Interface mutations in a minibinder designed against an aminoglycoside 6'-N-acetyltransferase

The target was an aminoglycoside 6'-N-acetyltransferase from Hyphomicrobiales, one of a family of enzymes that inactivate aminoglycoside antibiotics by acetylation. The site drew on helices, strands and loops, and combined many acidic side chains with aromatic rings and prolines.

Target sequence: MSASPYSFEPVTEADLGLLGRWIATPHVAAWWGEVESELEGIRSDLADPAMEAFIVAHAGRPIGFLQSYVVHAEPDHPYADQPAGARGIDQFIGEADMVGLGHGTAFIRRFCEMLERAGVPRIVTDPNPSNARAIRAYEKAGFRPLEERDTPFGRVLLMARDGAAQRGQQ

Starting binder sequence: KKKFRDGVGQWNRQARILRRFIAEVPRREELLARLEELNPAFVLYYLERNDRELHEAYLAALRRAQ

Predicted starting complex, target first:
């Protein structure tokens, strides 16, 4: 096989049962919303070209979830101050036995490399400021903190990873 | 009641769902009940900018629920 043990498989309707079980698991539920609301949202995202959702697999085993969104796809997006072409990501490890083993950092880094190869100038993420595990994983994956920010959906730590073109503009 | 995750990764999703509810649910009381499925901070933000009459009705419904 090629270099990476991680794959990103587009979510389908067949994955909703697994996603529901993961979102109900305590380490996910601490940070993610109510199961039925999240599943309805993921289902509706399947038809939206500005949203991409994936099952993350490690060596063929489904272990987690990652979504990517186009920041500027909606008017008045709270991150409209980010560069044109910016994408946001959210993720979790679903399988409890895979938490704390470096998988999050590894698949975040891999996915960000794929986006940067596709020309994305900045990738943002917005973990809860008290989610130290997620923040550390993003930092190890090359994200830096920008600022804490109040949003309609709560207080977040806005973090960014810049592609080569965006770094040249600093 | 319903817990919504922090972070704005759900923005595009909630906007799409809200527009669908407005288009598909013609009765005011039924629509207000469906809006409880969405994040209230998002609903207030969106309606303030896009539908002032429904915004006022939604605010009143939120106050009655207190």

The 66-residue binder met this site through its N-terminal loop, its first helix, and its third helix with the preceding loop. Each mutant carried one mutation in the binder, made on the best design so far and compared with it. All structures and binding effects described here were computed, not measured.

(1) Per the model, binding after A41I fell relative to the starting design. Binder A41, in the third helix, had rested against target P152. The mutant could not be placed reliably on the target, so its contacts were unknown, but a branched isoleucine may have been too bulky for a space that suited a methyl group.

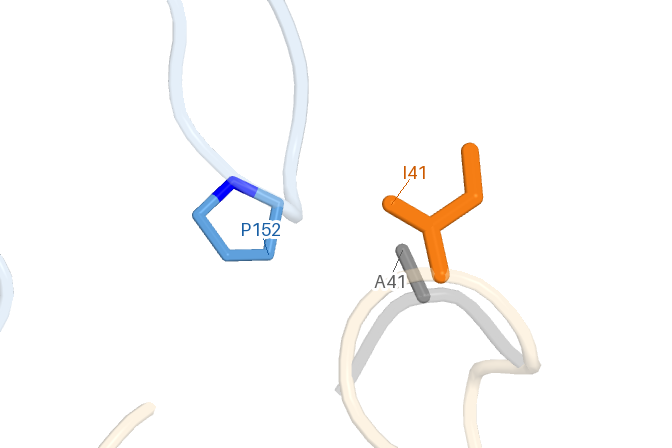
A41I beside target P152, with the old side chain in gray, the new one in orange and the target residue in blue. Each close-up shows one of several predicted models, with close polar atoms joined by dashes; the text counts only contacts that most of the models share.

(2) With N12W, the predicted hold on the target was essentially unchanged. In the binder's first helix, N12 had touched target M51 and E74, and tryptophan extended this patch to Y69, V70, V71, A73 and H77. Binder G7 gained a backbone hydrogen bond with target F153, while binder W11 left target P152 and binder R13 lost its hydrogen bond to target G41. Gains and losses may have cancelled, and asparagine was retained.

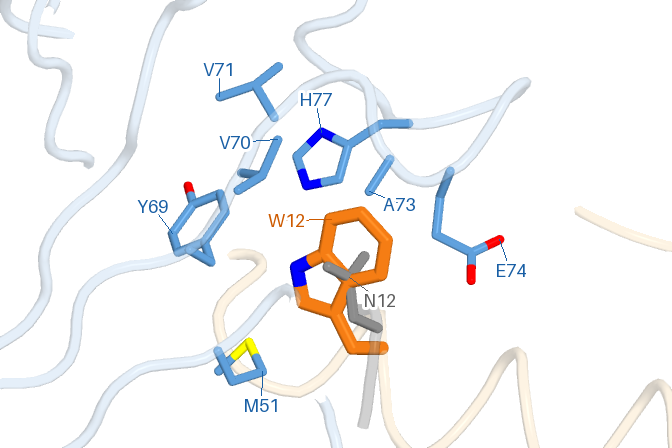
N12W among target M51, Y69, V70, V71, A73, E74 and H77.

(3) Swapping in F42L gave a binder predicted to be weaker. In the third helix, binder F42 had lain against target F153. No dependable pose emerged for the mutant, but leucine is also hydrophobic, which suggested that the size or flat face of the ring mattered.

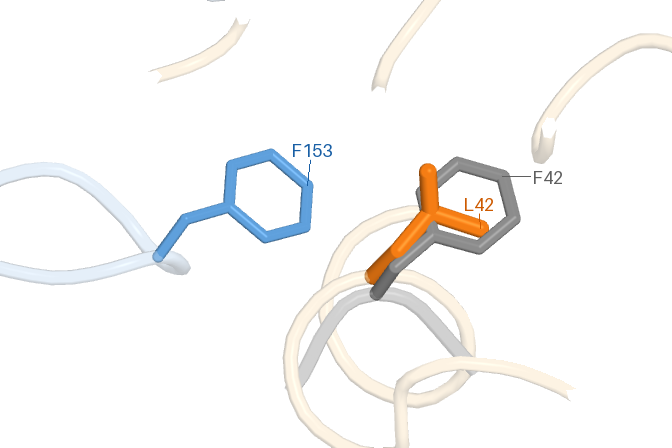
F42L next to target F153.

(4) Modelled binding after R5S moved neither up nor down appreciably. From the N-terminal loop, binder R5 had leaned on target W32 and E38 and formed salt bridges with E38 and D90, whereas serine offered only a backbone hydrogen bond to E38. Binder K3 and G9 lost hydrogen bonds to target A29 and Q67, respectively. New contacts from K3 to target E34 and S37 may have compensated, and the mutation was not kept.

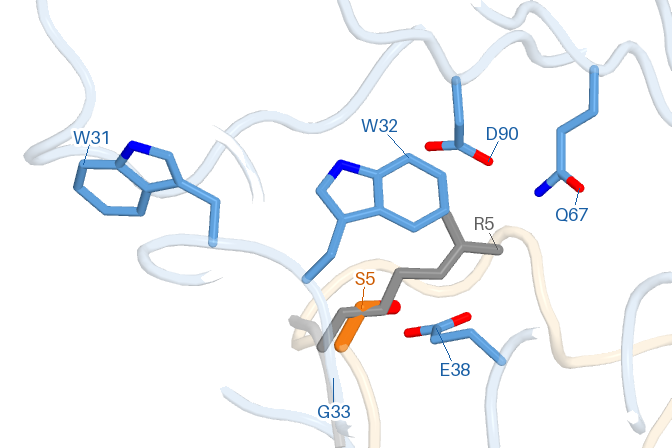
R5S with target W32, E38, D90 and their neighbours.

(5) With V8W, the computed hold on the target loosened. Binder V8, also in the N-terminal loop, had nestled among target H77, P78, Y79, T151 and F153, with its backbone hydrogen-bonded to D126. The mutant's position was uncertain, but so enclosed a space probably had no room for an indole ring.

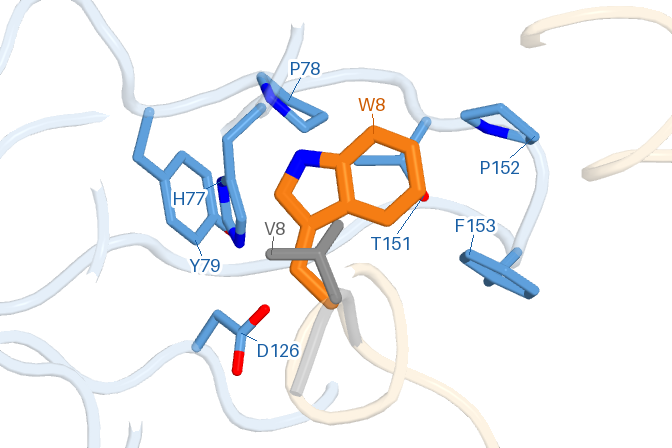
V8W amid target H77, P78, Y79, D126, T151 and F153.

(6) Swapping in D6P left the mutant predicted to bind much like the starting design, which remained the best so far. Binder D6 had hydrogen-bonded to target N128, while proline only grazed target W31, N128, F153 and R155. This loop position apparently tolerated both the loss of that bond and a more constrained backbone.

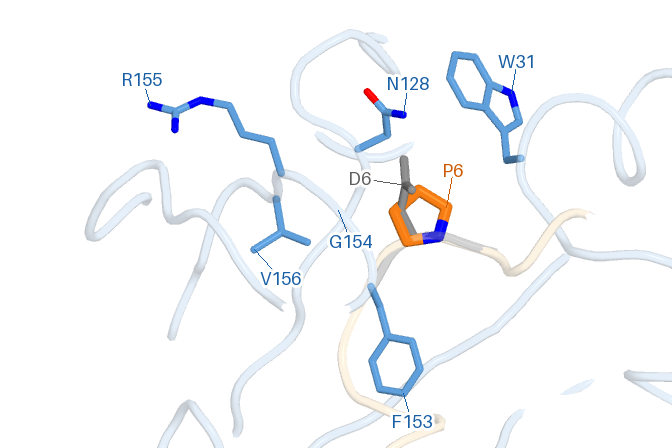
D6P near target W31, N128, F153 and R155.

(7) Per the model, binding after K3Y stayed about level, and lysine was retained. In the N-terminal loop, binder K3 had hydrogen-bonded to the backbones of target A29 and E34 and touched G33. Tyrosine lay against target S37 instead, and binder K2 took over the backbone pairing with E34. Binder R5 lost its salt bridge and packing with target E38, and binder G9 its bond to target Q67, suggesting that the loop could rearrange at little cost.

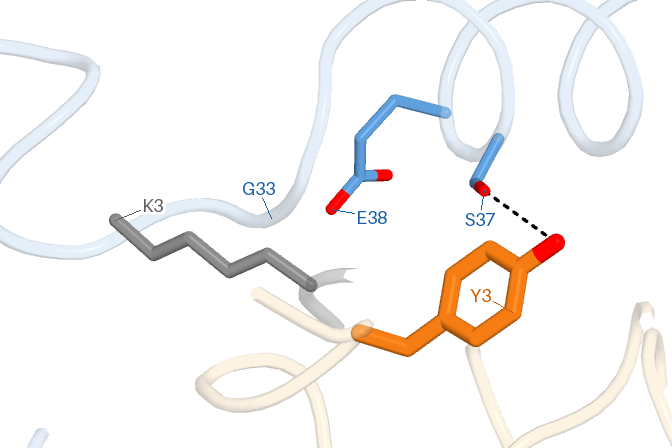
K3Y with target G33, S37 and E38, the old binder laid onto the new pose.

(8) With W11K, the predicted hold on the target loosened greatly. From the first helix, binder W11 had spanned target E74, D76, H77, P78, P152 and F153. The mutant yielded no trustworthy pose. Although lysine might have paired with the nearby acids, a thin, charged chain was probably a poor replacement for the broad surface of a ring.

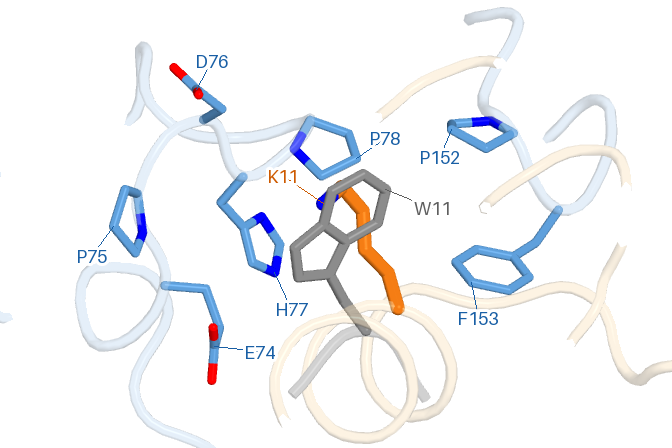
W11K among target E74, D76, H77, P78, P152 and F153.

(9) Swapping in Q10W produced a weaker binder in the model. Binder Q10, at the start of the first helix, had contacted target F153. Tryptophan could in principle stack on that ring, but the mutant could not be positioned with confidence, and crowding remained only a possible explanation.

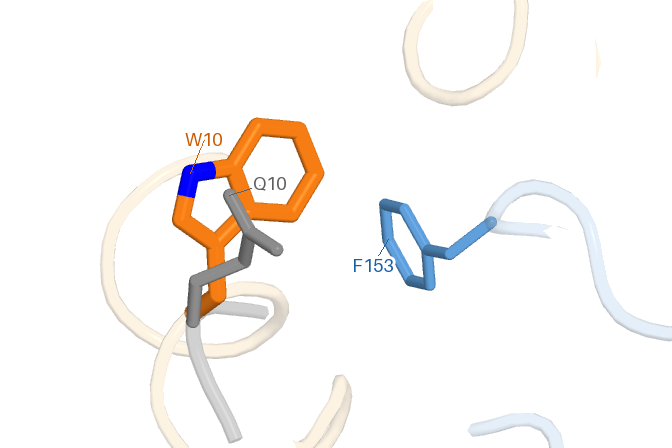
Q10W beside target F153.

(10) Computed binding after K3V hardly moved, and the mutation was set aside. Valine gave up the lysine's contacts with target A29 and G33, but its backbone still paired with E34 and added a hydrogen bond to S37. Together with K3Y, this suggested that the side chain at binder position 3 mattered little.

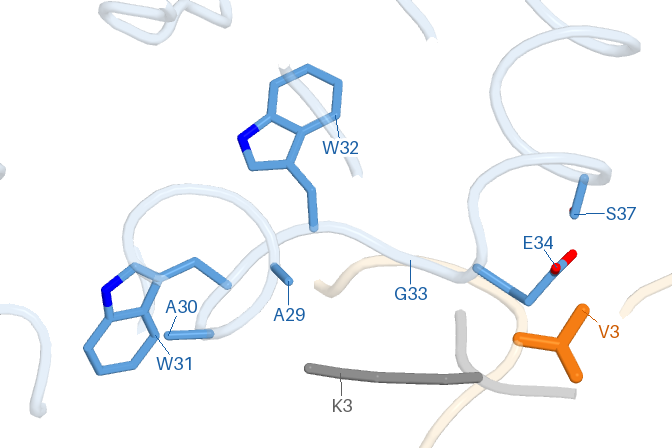
K3V alongside target A29, G33, E34, S37 and nearby residues.

(11) With V8A, the predicted hold on the target tightened, and this mutant became the best design so far. Alanine lost the valine's packing against target H77, T151 and F153, but still touched P78 and Y79, and its backbone now hydrogen-bonded to H77 as well as D126. A smaller side chain plausibly let the loop settle into better hydrogen-bonding geometry, a reading consistent with the cost of V8W.

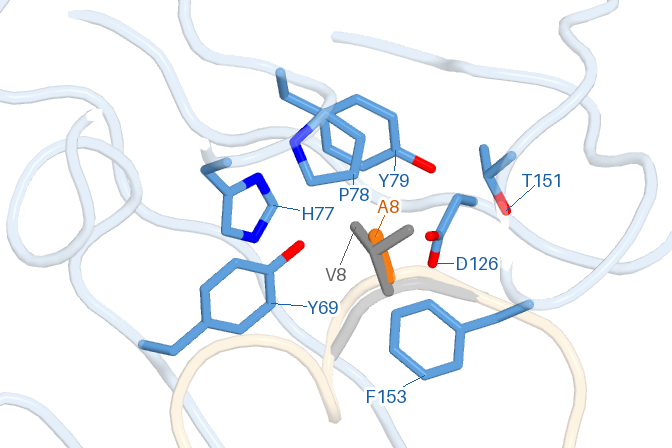
V8A amid target H77, P78, Y79, D126, T151 and F153.

(12) Swapping R13M into the V8A design gave a binder predicted to be weaker. In the first helix, binder R13 had formed salt bridges with target E38 and D45 and a hydrogen bond to the backbone of G41. Methionine kept only a packing contact with G41, probably leaving the acids without a close partner. Elsewhere, binder Q14 left target F153, and gains between binder K3 and target G33 and between binder R5 and target Q67 did not make up the difference.

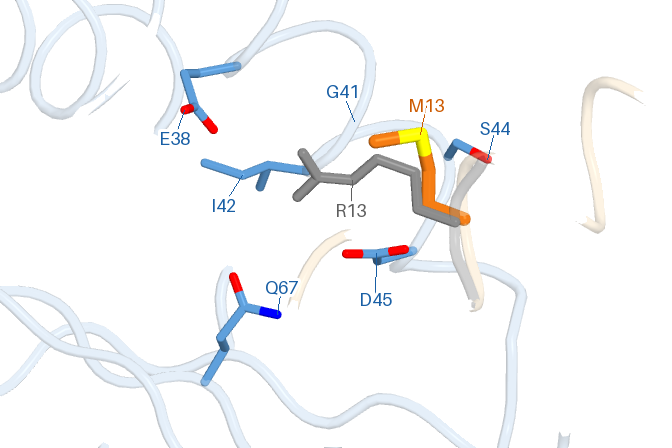
R13M facing target E38, G41, S44, D45 and Q67.

(13) Per the model, binding after N39H rose, and the mutation was carried forward with V8A. In the loop before the binder's third helix, both asparagine and histidine lay against target F153, and the only added contact was between binder A15 and target E74. The imidazole may have met the phenyl ring more favorably than an amide did, although the contacts alone did not establish this.

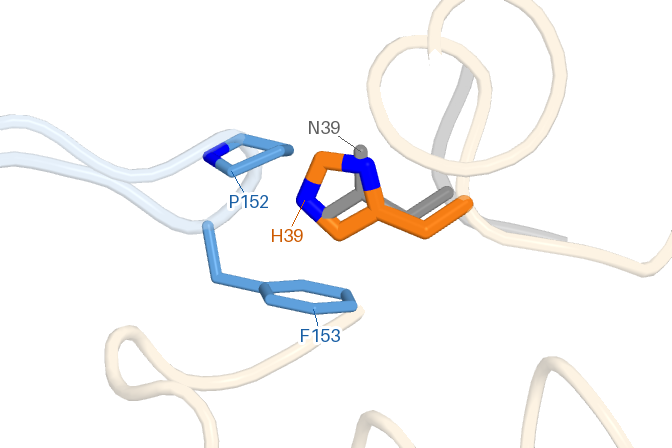
N39H next to target P152 and F153.

(14) With W11F, the modelled hold on the target tightened, and the mutation joined V8A and N39H in the best design so far. Phenylalanine no longer reached target P152 but kept the contacts with E74, D76, H77, P78 and F153. Binder Y45 gained a hydrogen bond to the backbone of target D76, and binder R49 came to rest on the same residue. The smaller ring may have filled the site while letting the third helix draw closer.

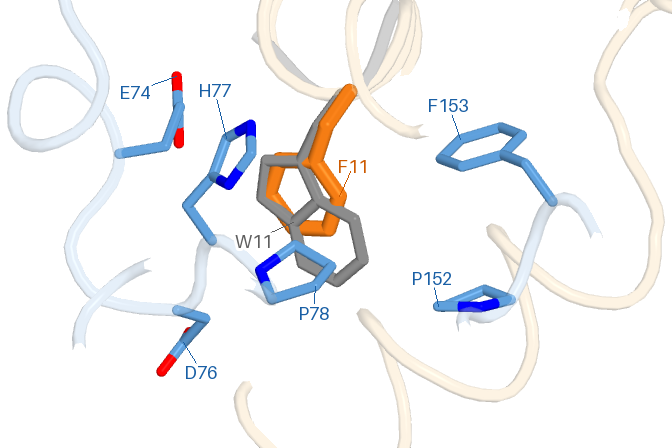
W11F among target E74, D76, H77, P78, P152 and F153.

(15) Swapping in N50H gave a mutant expected to bind about as well as the best design so far, and it was not adopted. From the third helix, histidine hydrogen-bonded to target D76 as asparagine had, so the two seemed interchangeable in this role. Binder I17 gained a contact with target S44, while binder Y45 stopped packing against target D76.

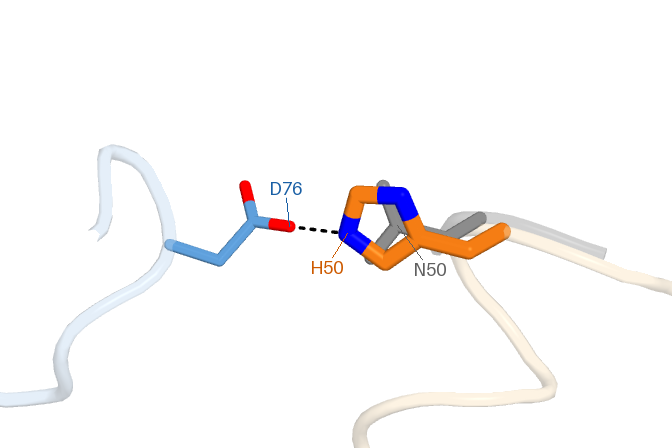
N50H beside target D76.

(16) Predicted binding after Y45L moved downward. Binder Y45, in the third helix, had lain against target D76 and P152 and hydrogen-bonded to the D76 backbone, whereas leucine only brushed P152. Binder N50 also lost its bond to D76. A new salt bridge from binder R49 to D76 and a contact between binder I17 and target S44 apparently could not replace the reach and hydroxyl group of tyrosine.

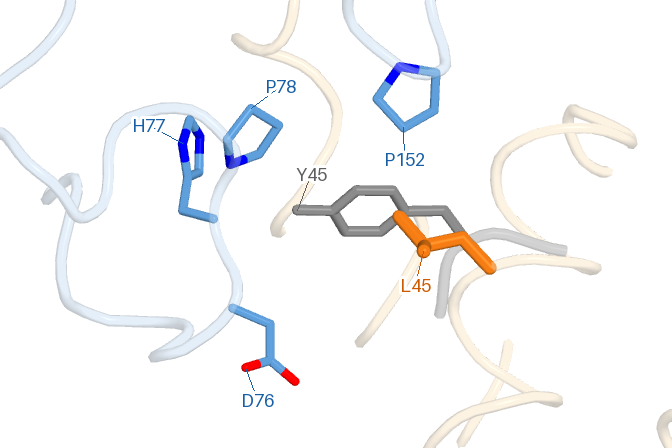
Y45L with target D76, H77, P78 and P152.

(17) With R19Y, the computed hold on the target loosened sharply. Binder R19, in the first helix, had formed a salt bridge with target E74, which a neutral tyrosine could not reproduce. The charge pair was probably important, although without a reliable pose for the mutant, a poor fit of the ring could not be excluded.

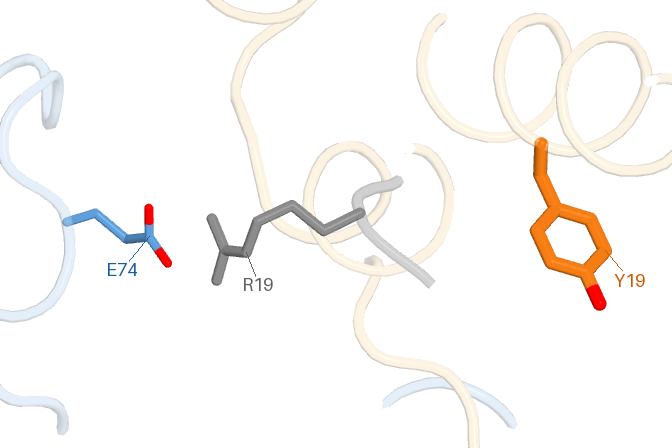
R19Y near target E74, the mutant laid onto the earlier design's pose.

(18) Swapping in F11I gave a binder predicted to be far weaker. Binder F11 had fitted against target E74, D76, H77, P78 and F153, and no credible arrangement was found with isoleucine. Read alongside W11K and W11F, this implied that the position needed a flat aromatic ring and that hydrophobicity alone was insufficient.

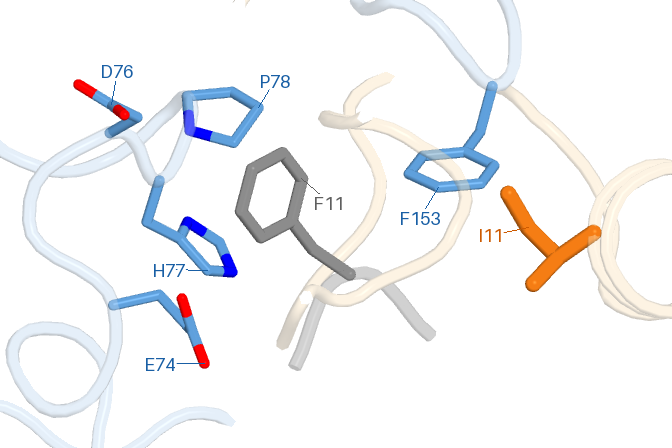
F11I among target E74, D76, H77, P78 and F153, the mutant laid onto the earlier design's pose.

The best design overall carried V8A, W11F and N39H. It was predicted to bind far better than the starting design, and its interface was modelled with confidence.

Final binder sequence: KKKFRDGAGQFNRQARILRRFIAEVPRREELLARLEELHPAFVLYYLERNDRELHEAYLAALRRAQ

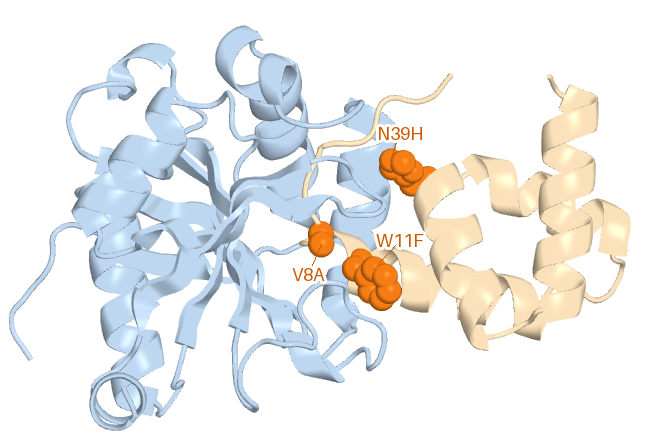
The whole final complex, with the target in pale blue, the binder in pale orange and the side chains changed by V8A, W11F and N39H as orange spheres.

Taken together, the predictions favored a binder that presented rings to the target loops around H77 and F153. Binder position 11 did best with phenylalanine, less well with tryptophan, and very poorly with lysine or isoleucine. Binder H39 and F42 suited target F153, and binder Y45 linked target D76 and P152. Small residues were preferred nearby, with alanine at binder position 8, whose backbone bonded to target H77 and D126, and at position 41, against target P152.

The target's acidic residues favored arginine at binder position 13, facing E38 and D45, and at position 19, facing E74. Binder R16 also paired with target D45 and D48, but was not varied. The mutations tried at binder positions 3, 5, 6, 12 and 50 made little predicted difference, even when they removed salt bridges or widened the contact patch. What the predictions disfavored was added bulk at positions 8, 10 and 41, non-aromatic side chains at 11, 42 and 45, and uncharged replacements for the arginines at 13 and 19.